# Designing a nanobody against a DUF5615 domain-containing protein

The target was a bacterial DUF5615 domain-containing protein.

Target sequence: MKIRFQADADLRRPIVTGLKRRESAIDFRTAQEAGLAGLDDLMVLGIAADEERLLVSHDVNTMPEHFARFIETRTSAGVILISQQLSYRDAIEGLLRVWITTEAEDWRNILSFLPR

Starting nanobody, numbered sequentially along the chain: QVQLQESGGGLVQAGGSLRLSCAASGSLSGVLRMGWYRQAPGKQRELVAAIGKSGMLVYANSVKGRFTISRDNAANTVYLQMNSLKPEDTAVYYCNVLKGRSYVPDIDYWGQGTQVTVSS

Predicted complex (target, then binder):
């Protein structure tokens, strides 16, 4: 199945809008649509897991530990972490490549960084 | 299709309580989340509280400790108990069901909304 993305509240908006402009078939739910503002990482992981969405976040420092704890008791649809320093173009290209070349099932309980 | 019927809104004085109800009917397979959003005039619709399919409870920071969401699975009904109401809680409250669908994007179903007005 094709990957369905969830933007974390801290993900810079041009990454979301830019990816959807590049490929309109991509399902990328915004943080506002999901009500994520002000929620901690474990709640955000729980929402994404319940909705079977791959979470995309800038939280490179704390998310790895929270993710490791989350998957001890729950199945995640995956996490992609993107540095705030990565250009919008490179973030969009990286996410597009992931969407094209992998399936949602490949990301079960997987956390990865962009760029790899 | 999912049909949603809200009830329980009204006018209340600050510090008062209301209990909102939302009865869901129709095709309820594939429900990912049920909950409540609200929209005040001139503002964007915002999440108030939700229950995910795992049973996880979610609350907006502005309502934590004052509002409680619950569900009666037998009646397919979700409730929002609103205590210690403030004038800033004044809004139209919408019941929401997020339903997953094969091969197409998830779909949000919305109730018609119920007005909650909190006077000082």
């Amino acid at each position: 199945m094709k990957i369905r993305f969830q933007a974390d509240a801290d993900l810079r908006r041009p990454i979301v809008t830019g990816l959807k402009r590049r490929e309109s078939a991509i399902d990328f739910r915004t943080a506002q649509e999901a009500g994520l503002a002000g929620l901690d990482d474990l709640m955000v992981l729980g929402i994404a897991a319940d909705e079977e969405r791959l979470l995309v976040s800038h939280d490179v420092n704390t998310m790895p530990e929270h993710f490791a704890r989350f998957i001890e008791t729950r199945t995640s649809a995956g996490v992609i972490l993107i540095s705030q320093q990565l250009s919008y173009r490179d973030a969009i290209e990286g996410l597009l490549r992931v969407w094209i070349t992998t399936e949602a099932e490949d990301w079960r309980n997987i956390l990865s960084f962009l760029p790899r | 299709q999912v049909q949603l019927q809200e009830s329980g809104g009204g006018l209340v004085q600050a510090g008062g309580s209301l209990r909102l109800s939302c009865a869901a009917s129709g095709s309820l397979s594939g429900v990912l989340r049920m909950g409540w959003y609200r929209q005040a005039p001139g503002k964007q619709r915002e999440l108030v509280a939700a229950i995910g399919k795992s049973g996880m409870l979610v609350y907006a920071n502005s309502v934590k400790g004052r509002f409680t969401i619950s569900r009666d699975n037998a009646a397919n009904t979700v409730y929002l108990q609103m205590n210690s109401l403030k004038p800033e809680d004044t809004a139209v409250y919408y019941c929401n069901v997020l339903k997953g669908r094969s091969y197409v994007p998830d779909i949000d179903y919305w109730g018609q909304g119920t007005q909650v007005t909190v006077s000082s």

All structures and effects on binding described here were predicted by computation, and none was measured.

## CDR1 and CDR2 at target residues 50 to 52

The first mutant carried L32H, replacing a leucine in the binder's CDR1 that rested against target E51. It was predicted to impair binding severely, and the nanobody could no longer be placed reliably on the target. Although glutamate is charged at its tip, its stem offers a nonpolar surface, which leucine probably covered better than a polar ring could.

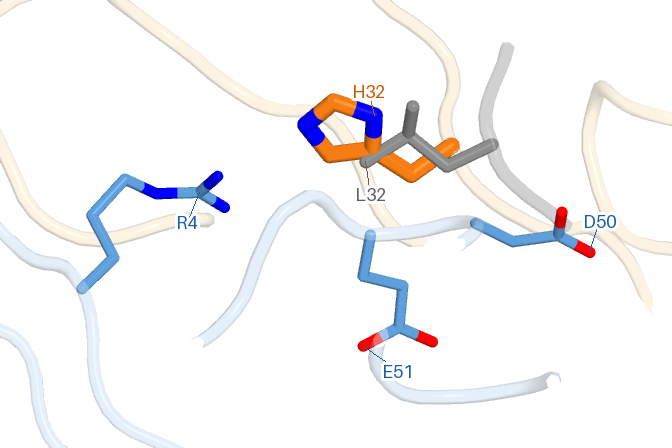
L32H near target R4, D50 and E51, with the old side chain in gray, the new one in orange and target residues in blue. Throughout, dashed lines are the polar contacts of just the one model drawn; the description keeps to bonds found in a majority of the models.

L32N exchanged the same leucine, and its contact with target E51, for a small amide. Predicted binding again fell sharply, leaving no dependable model of the complex. Asparagine roughly matches leucine in shape, so both results suggested that nonpolar character mattered here.

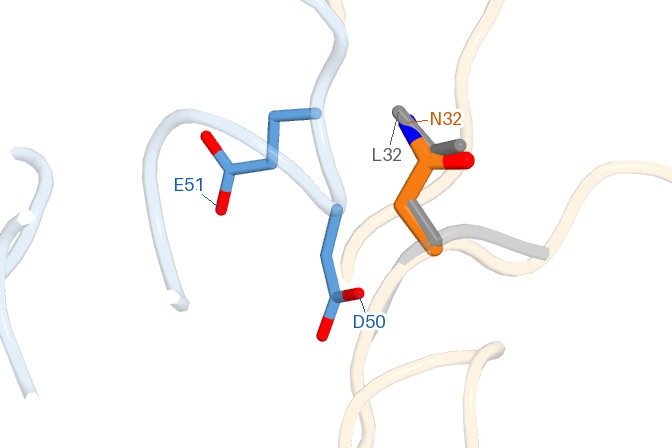
L32N beside target D50 and E51.

In CDR2, S54F put an aromatic ring in place of a serine that was hydrogen-bonded to target D50. The modelled interface deteriorated greatly, and its geometry became uncertain. Phenylalanine has no hydroxyl to offer the carboxylate, and its bulk may have been hard to accommodate.

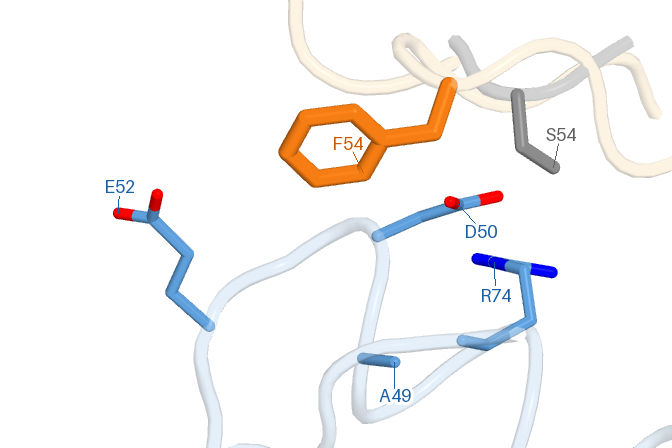
S54F among target A49, D50, E52 and R74.

The neighboring binder residue, K53, lay against target D50 and formed a salt bridge with target E52. Reversing its charge with K53D was predicted to diminish binding drastically. No trustworthy arrangement emerged, plausibly because an attraction to this acidic stretch had become a repulsion.

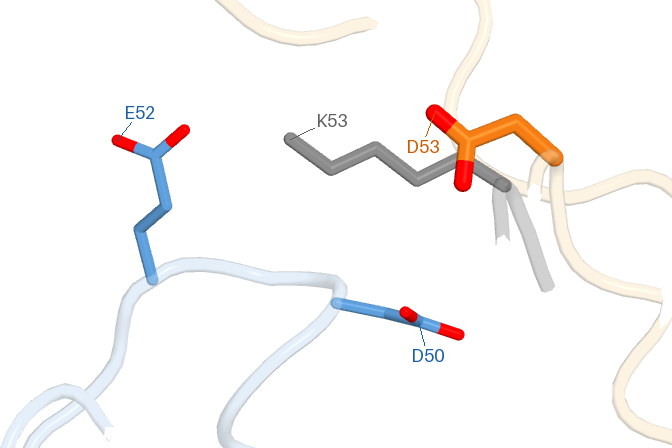
K53D superimposed on the earlier design's pose, with target D50 and E52.

The next mutant combined S54Y, at the serine bonded to target D50, with Y59F, at a CDR2 tyrosine that only grazed target L39. Together they were predicted to weaken binding greatly, and the binder's position was left unresolved. Their effects could not be separated, although a tyrosine at 54 would probably hold its hydroxyl too far out to reproduce the serine's bond.

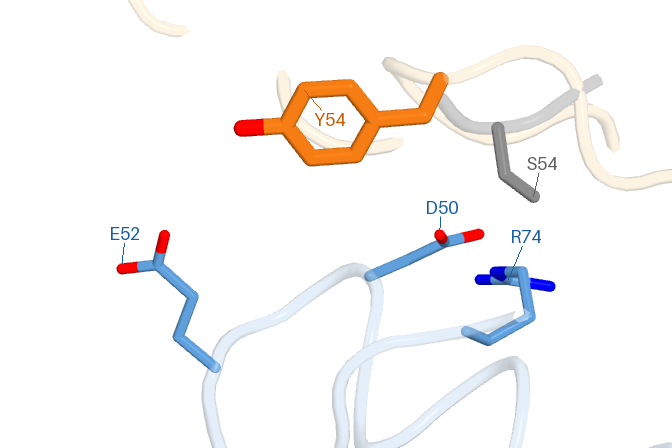
S54Y with target D50, E52 and R74.

R33Y replaced a CDR1 arginine that formed a salt bridge with target E51, pressed against target A34 and hydrogen-bonded to that alanine's backbone. The arginine also lay close to the like charge of target R29. The modelled interface became much worse, with no credible binding orientation. Any relief from repulsion was apparently outweighed by losing a side chain able to engage both a carboxylate and the backbone.

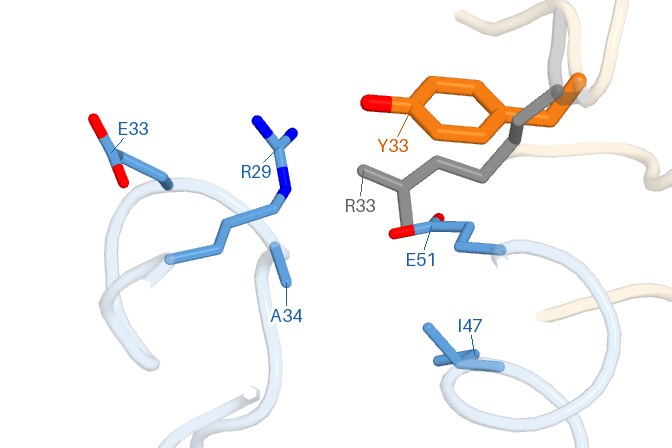
R33Y overlaid on the earlier design's pose, with target R29, E33, A34, I47 and E51.

S54E placed an acid where the binder's serine had bonded to target D50. A large loss of binding was predicted, and the new contacts could not be established. Like the aromatic replacements, glutamate removed the short hydroxyl side chain, and it probably added repulsion from the aspartate. The starting nanobody remained the best design so far.

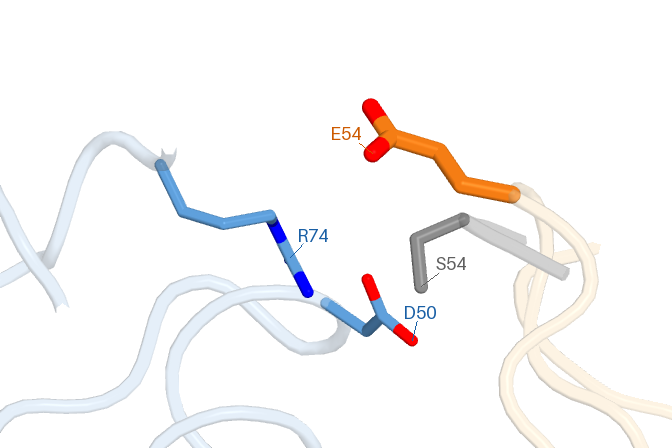
S54E laid onto the earlier design's pose, beside target D50 and R74.

## CDR2 along the target helix

G52L added a side chain to a CDR2 glycine that had only brushed target D50. This replacement was predicted to improve binding and was carried forward into the mutants that followed.

The new leucine settled against target G46, I47 and D50, probably filling space that glycine had left open along the helix. Hydrogen bonds involving the backbone appeared between binder K53 and target D50 and between binder N61 and target G38. Binder K64 gained a salt bridge with target D40, while binder Q44 lost its hydrogen bond to target Q32. These more distant changes suggested that the whole nanobody had adjusted its seating.

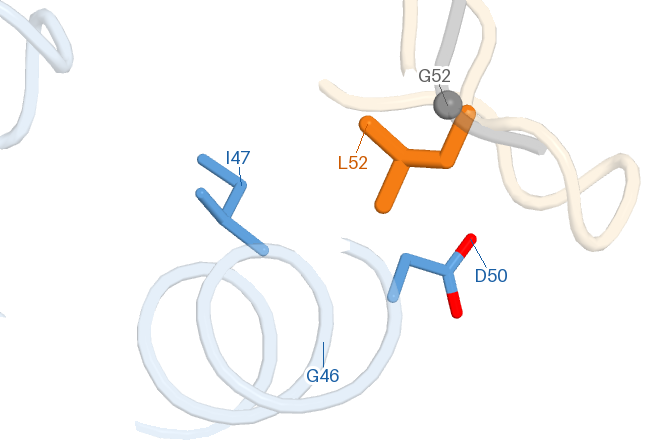
G52L with target G46, I47 and D50.

M56F replaced a CDR2 methionine that lay against target M43 and G46. The modelled interface deteriorated relative to the G52L design. Phenylalanine kept those contacts and also reached target R74, so touching more of the target was not enough. A flexible methionine may have followed the helix surface better than a rigid ring.

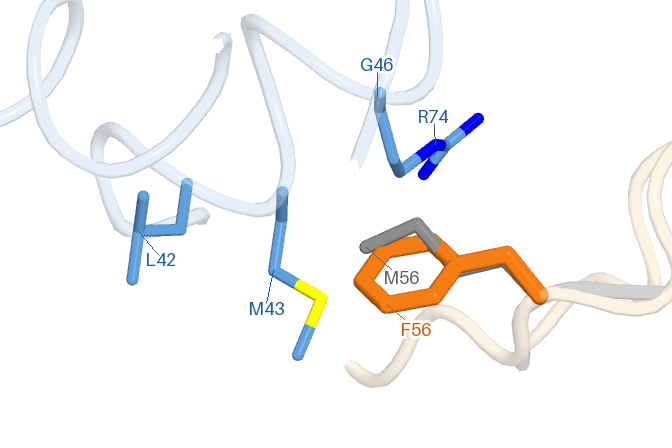
M56F near target L42, M43, G46 and R74.

Binder V58, also in CDR2, now sat against the hydrophobic target residues L39, M43 and I47. V58I, which enlarged it by one carbon, was predicted to diminish binding. Isoleucine touched the same residues, so the contacts did not explain the loss, though the site may already have been snug with valine.

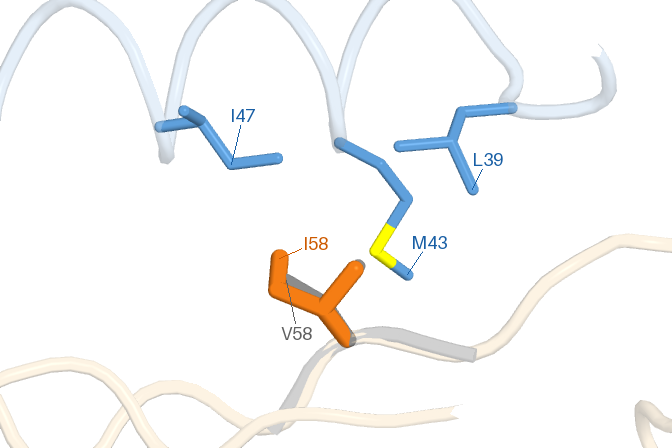
V58I facing target L39, M43 and I47.

## CDR3 and the charged patch around target R29 and E51

L98W enlarged a CDR3 leucine that leaned on target R29 in the best design so far. It was predicted to impair binding heavily, and no reliable complex was obtained. The broad indole ring may have been too large for the space beside the target arginine.

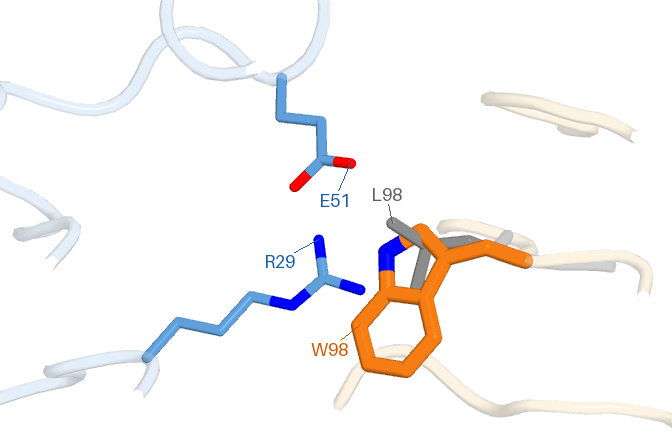
L98W beside target R29 and E51.

L98M exchanged that leucine, with its contact to target R29, for an unbranched side chain of similar size. Predicted binding declined, though less than with tryptophan. Methionine lay against target E51 instead of R29, and binder K53 no longer rested on target D50. Both replacements were consistent with a site that suited leucine's compact, branched shape.

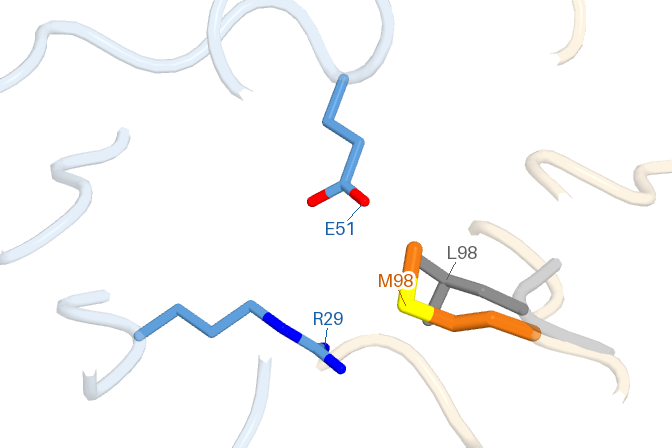
L98M with target R29 and E51.

Another mutant paired S54G in CDR2 with D106F in CDR3. The serine had bonded to target D50 through both backbone and side chain, while the aspartate had formed salt bridges with target R4 and R53. The modelled interface deteriorated severely and had no well-defined arrangement. Losing the hydroxyl, the negative charge or both could have been responsible, and D106F was not tested alone.

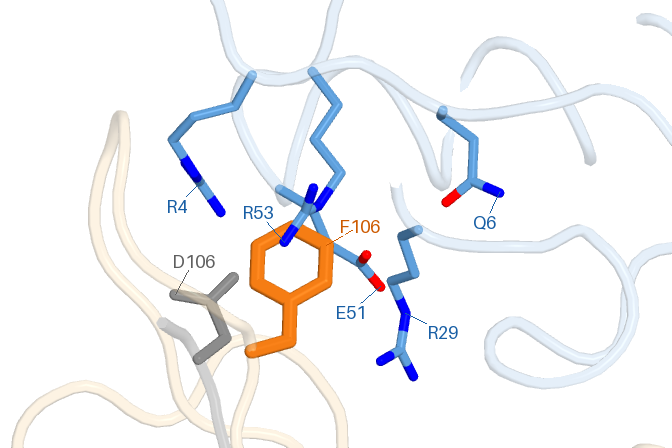
D106F superimposed on the earlier design's pose, with target R4, Q6, R29, E51 and R53.

R33L put a shorter, nonpolar side chain in place of the CDR1 arginine that engaged target E51 and A34 near R29. Binding was predicted to drop steeply, and the nanobody's placement became doubtful. Leucine and tyrosine had now fared alike, which pointed to a need for arginine's charge, reach and hydrogen bonding. The G52L design remained the best design so far.

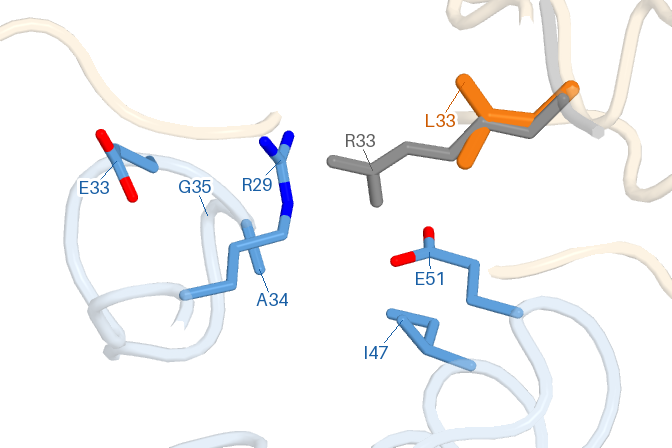
R33L overlaid on the earlier design's pose, with target R29, E33, A34, G35, I47 and E51.

Y103G removed the side chain of a CDR3 tyrosine that had no persistent contact with the target. It was predicted to boost binding greatly and joined G52L in the best design so far.

The glycine made no lasting contact either, but the backbone of binder framework residue R45 gained a hydrogen bond to target Q32. The contacts did not readily explain so large an effect. Removing the ring, or allowing backbone angles that favor glycine, may have let CDR3 adopt a shape more compatible with the complex.

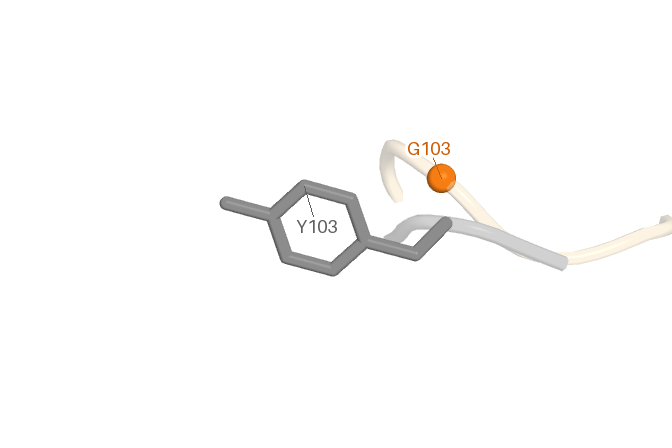
Y103G, with no target residue near enough to be drawn.

## CDR2 around target L39 and M43

V58I was tried again in this new background, where the binder's valine still touched target L39, M43 and I47. This time the modelled interface deteriorated sharply, and valine was retained. Isoleucine once more kept the same partners, leaving the cause unclear, but the repeated loss supported the idea of a site sensitive to side-chain shape.

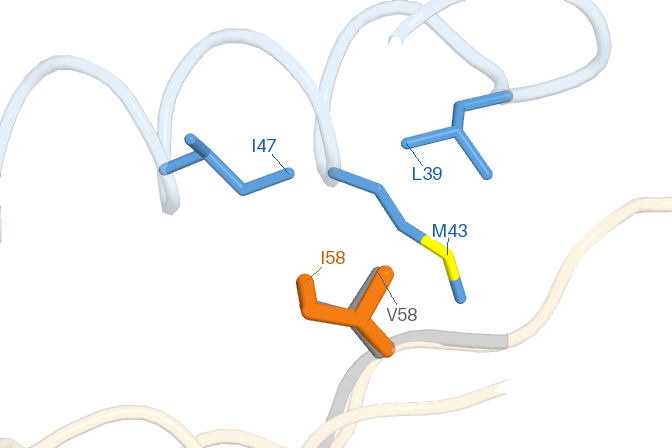
V58I among target L39, M43 and I47.

Y59W and V104A were introduced together. Binder Y59 had only skimmed target L39 and M43, and V104 in CDR3 had no consistent target contact. The pair was predicted to improve binding, and both replacements were kept.

Tryptophan lay against target M43, while the alanine still made no steady contact. Binder V58 lost its contact with target L39, and the salt bridge between binder K64 and target D40 disappeared. Aromatic rings often pair favorably with methionine, which could explain the gain, but V104A might also have acted through the shape of CDR3. Neither could be credited alone.

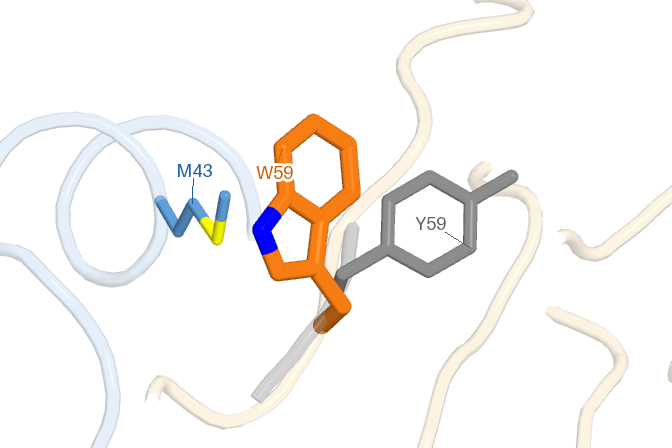
Y59W beside target M43.

## The interface as a whole

The best design overall carried G52L, Y59W, Y103G and V104A. It was predicted to bind far better than the starting nanobody, and its interface was modelled with confidence.

Final sequence: QVQLQESGGGLVQAGGSLRLSCAASGSLSGVLRMGWYRQAPGKQRELVAAILKSGMLVWANSVKGRFTISRDNAANTVYLQMNSLKPEDTAVYYCNVLKGRSGAPDIDYWGQGTQVTVSS

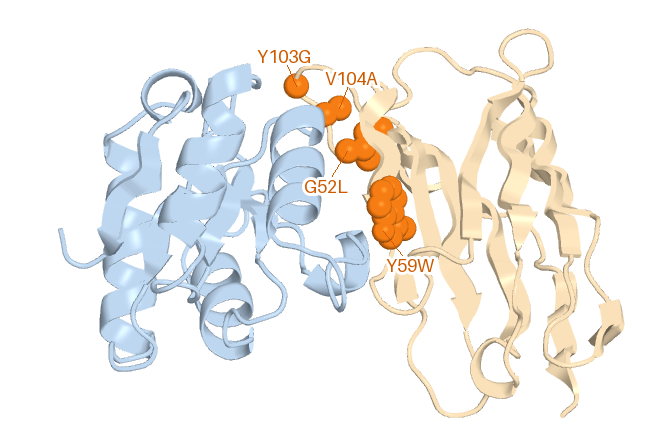
The whole final complex, with the target in pale blue, the binder in pale orange and side chains that differ from the start as orange spheres.

At the target's acidic stretch from D50 to E52, the predictions favored keeping the binder's positive R33 and K53, the small hydroxyl of S54 and the nonpolar L32. Nearby, binder L98 lay against target R29 and E51 and was preferred to methionine or tryptophan. Negative side chains met the target's arginines, with binder D106 pairing with R4 and R53 and binder D108 with R29, although neither aspartate was tested on its own.

Along the target helix from M43 to D50, the predictions favored closely fitted hydrophobic side chains on the binder: leucine at 52, methionine at 56 and valine at 58, plus tryptophan at 59 when accompanied by alanine at 104. Binder framework residues Y37, L47 and N61, which were never varied, extended the interface over the target segment from E33 to D40. Glycine was strongly preferred to tyrosine at binder position 103, showing that a residue without steady contacts could still matter.

The predictions argued against polar replacements at binder position 32, loss of the arginine at 33, acids at 53 or 54, aromatic rings at 54, and extra bulk at 56, 58 or 98. Where larger side chains appeared in improved designs, they occupied positions that had previously made only glancing contact with the target.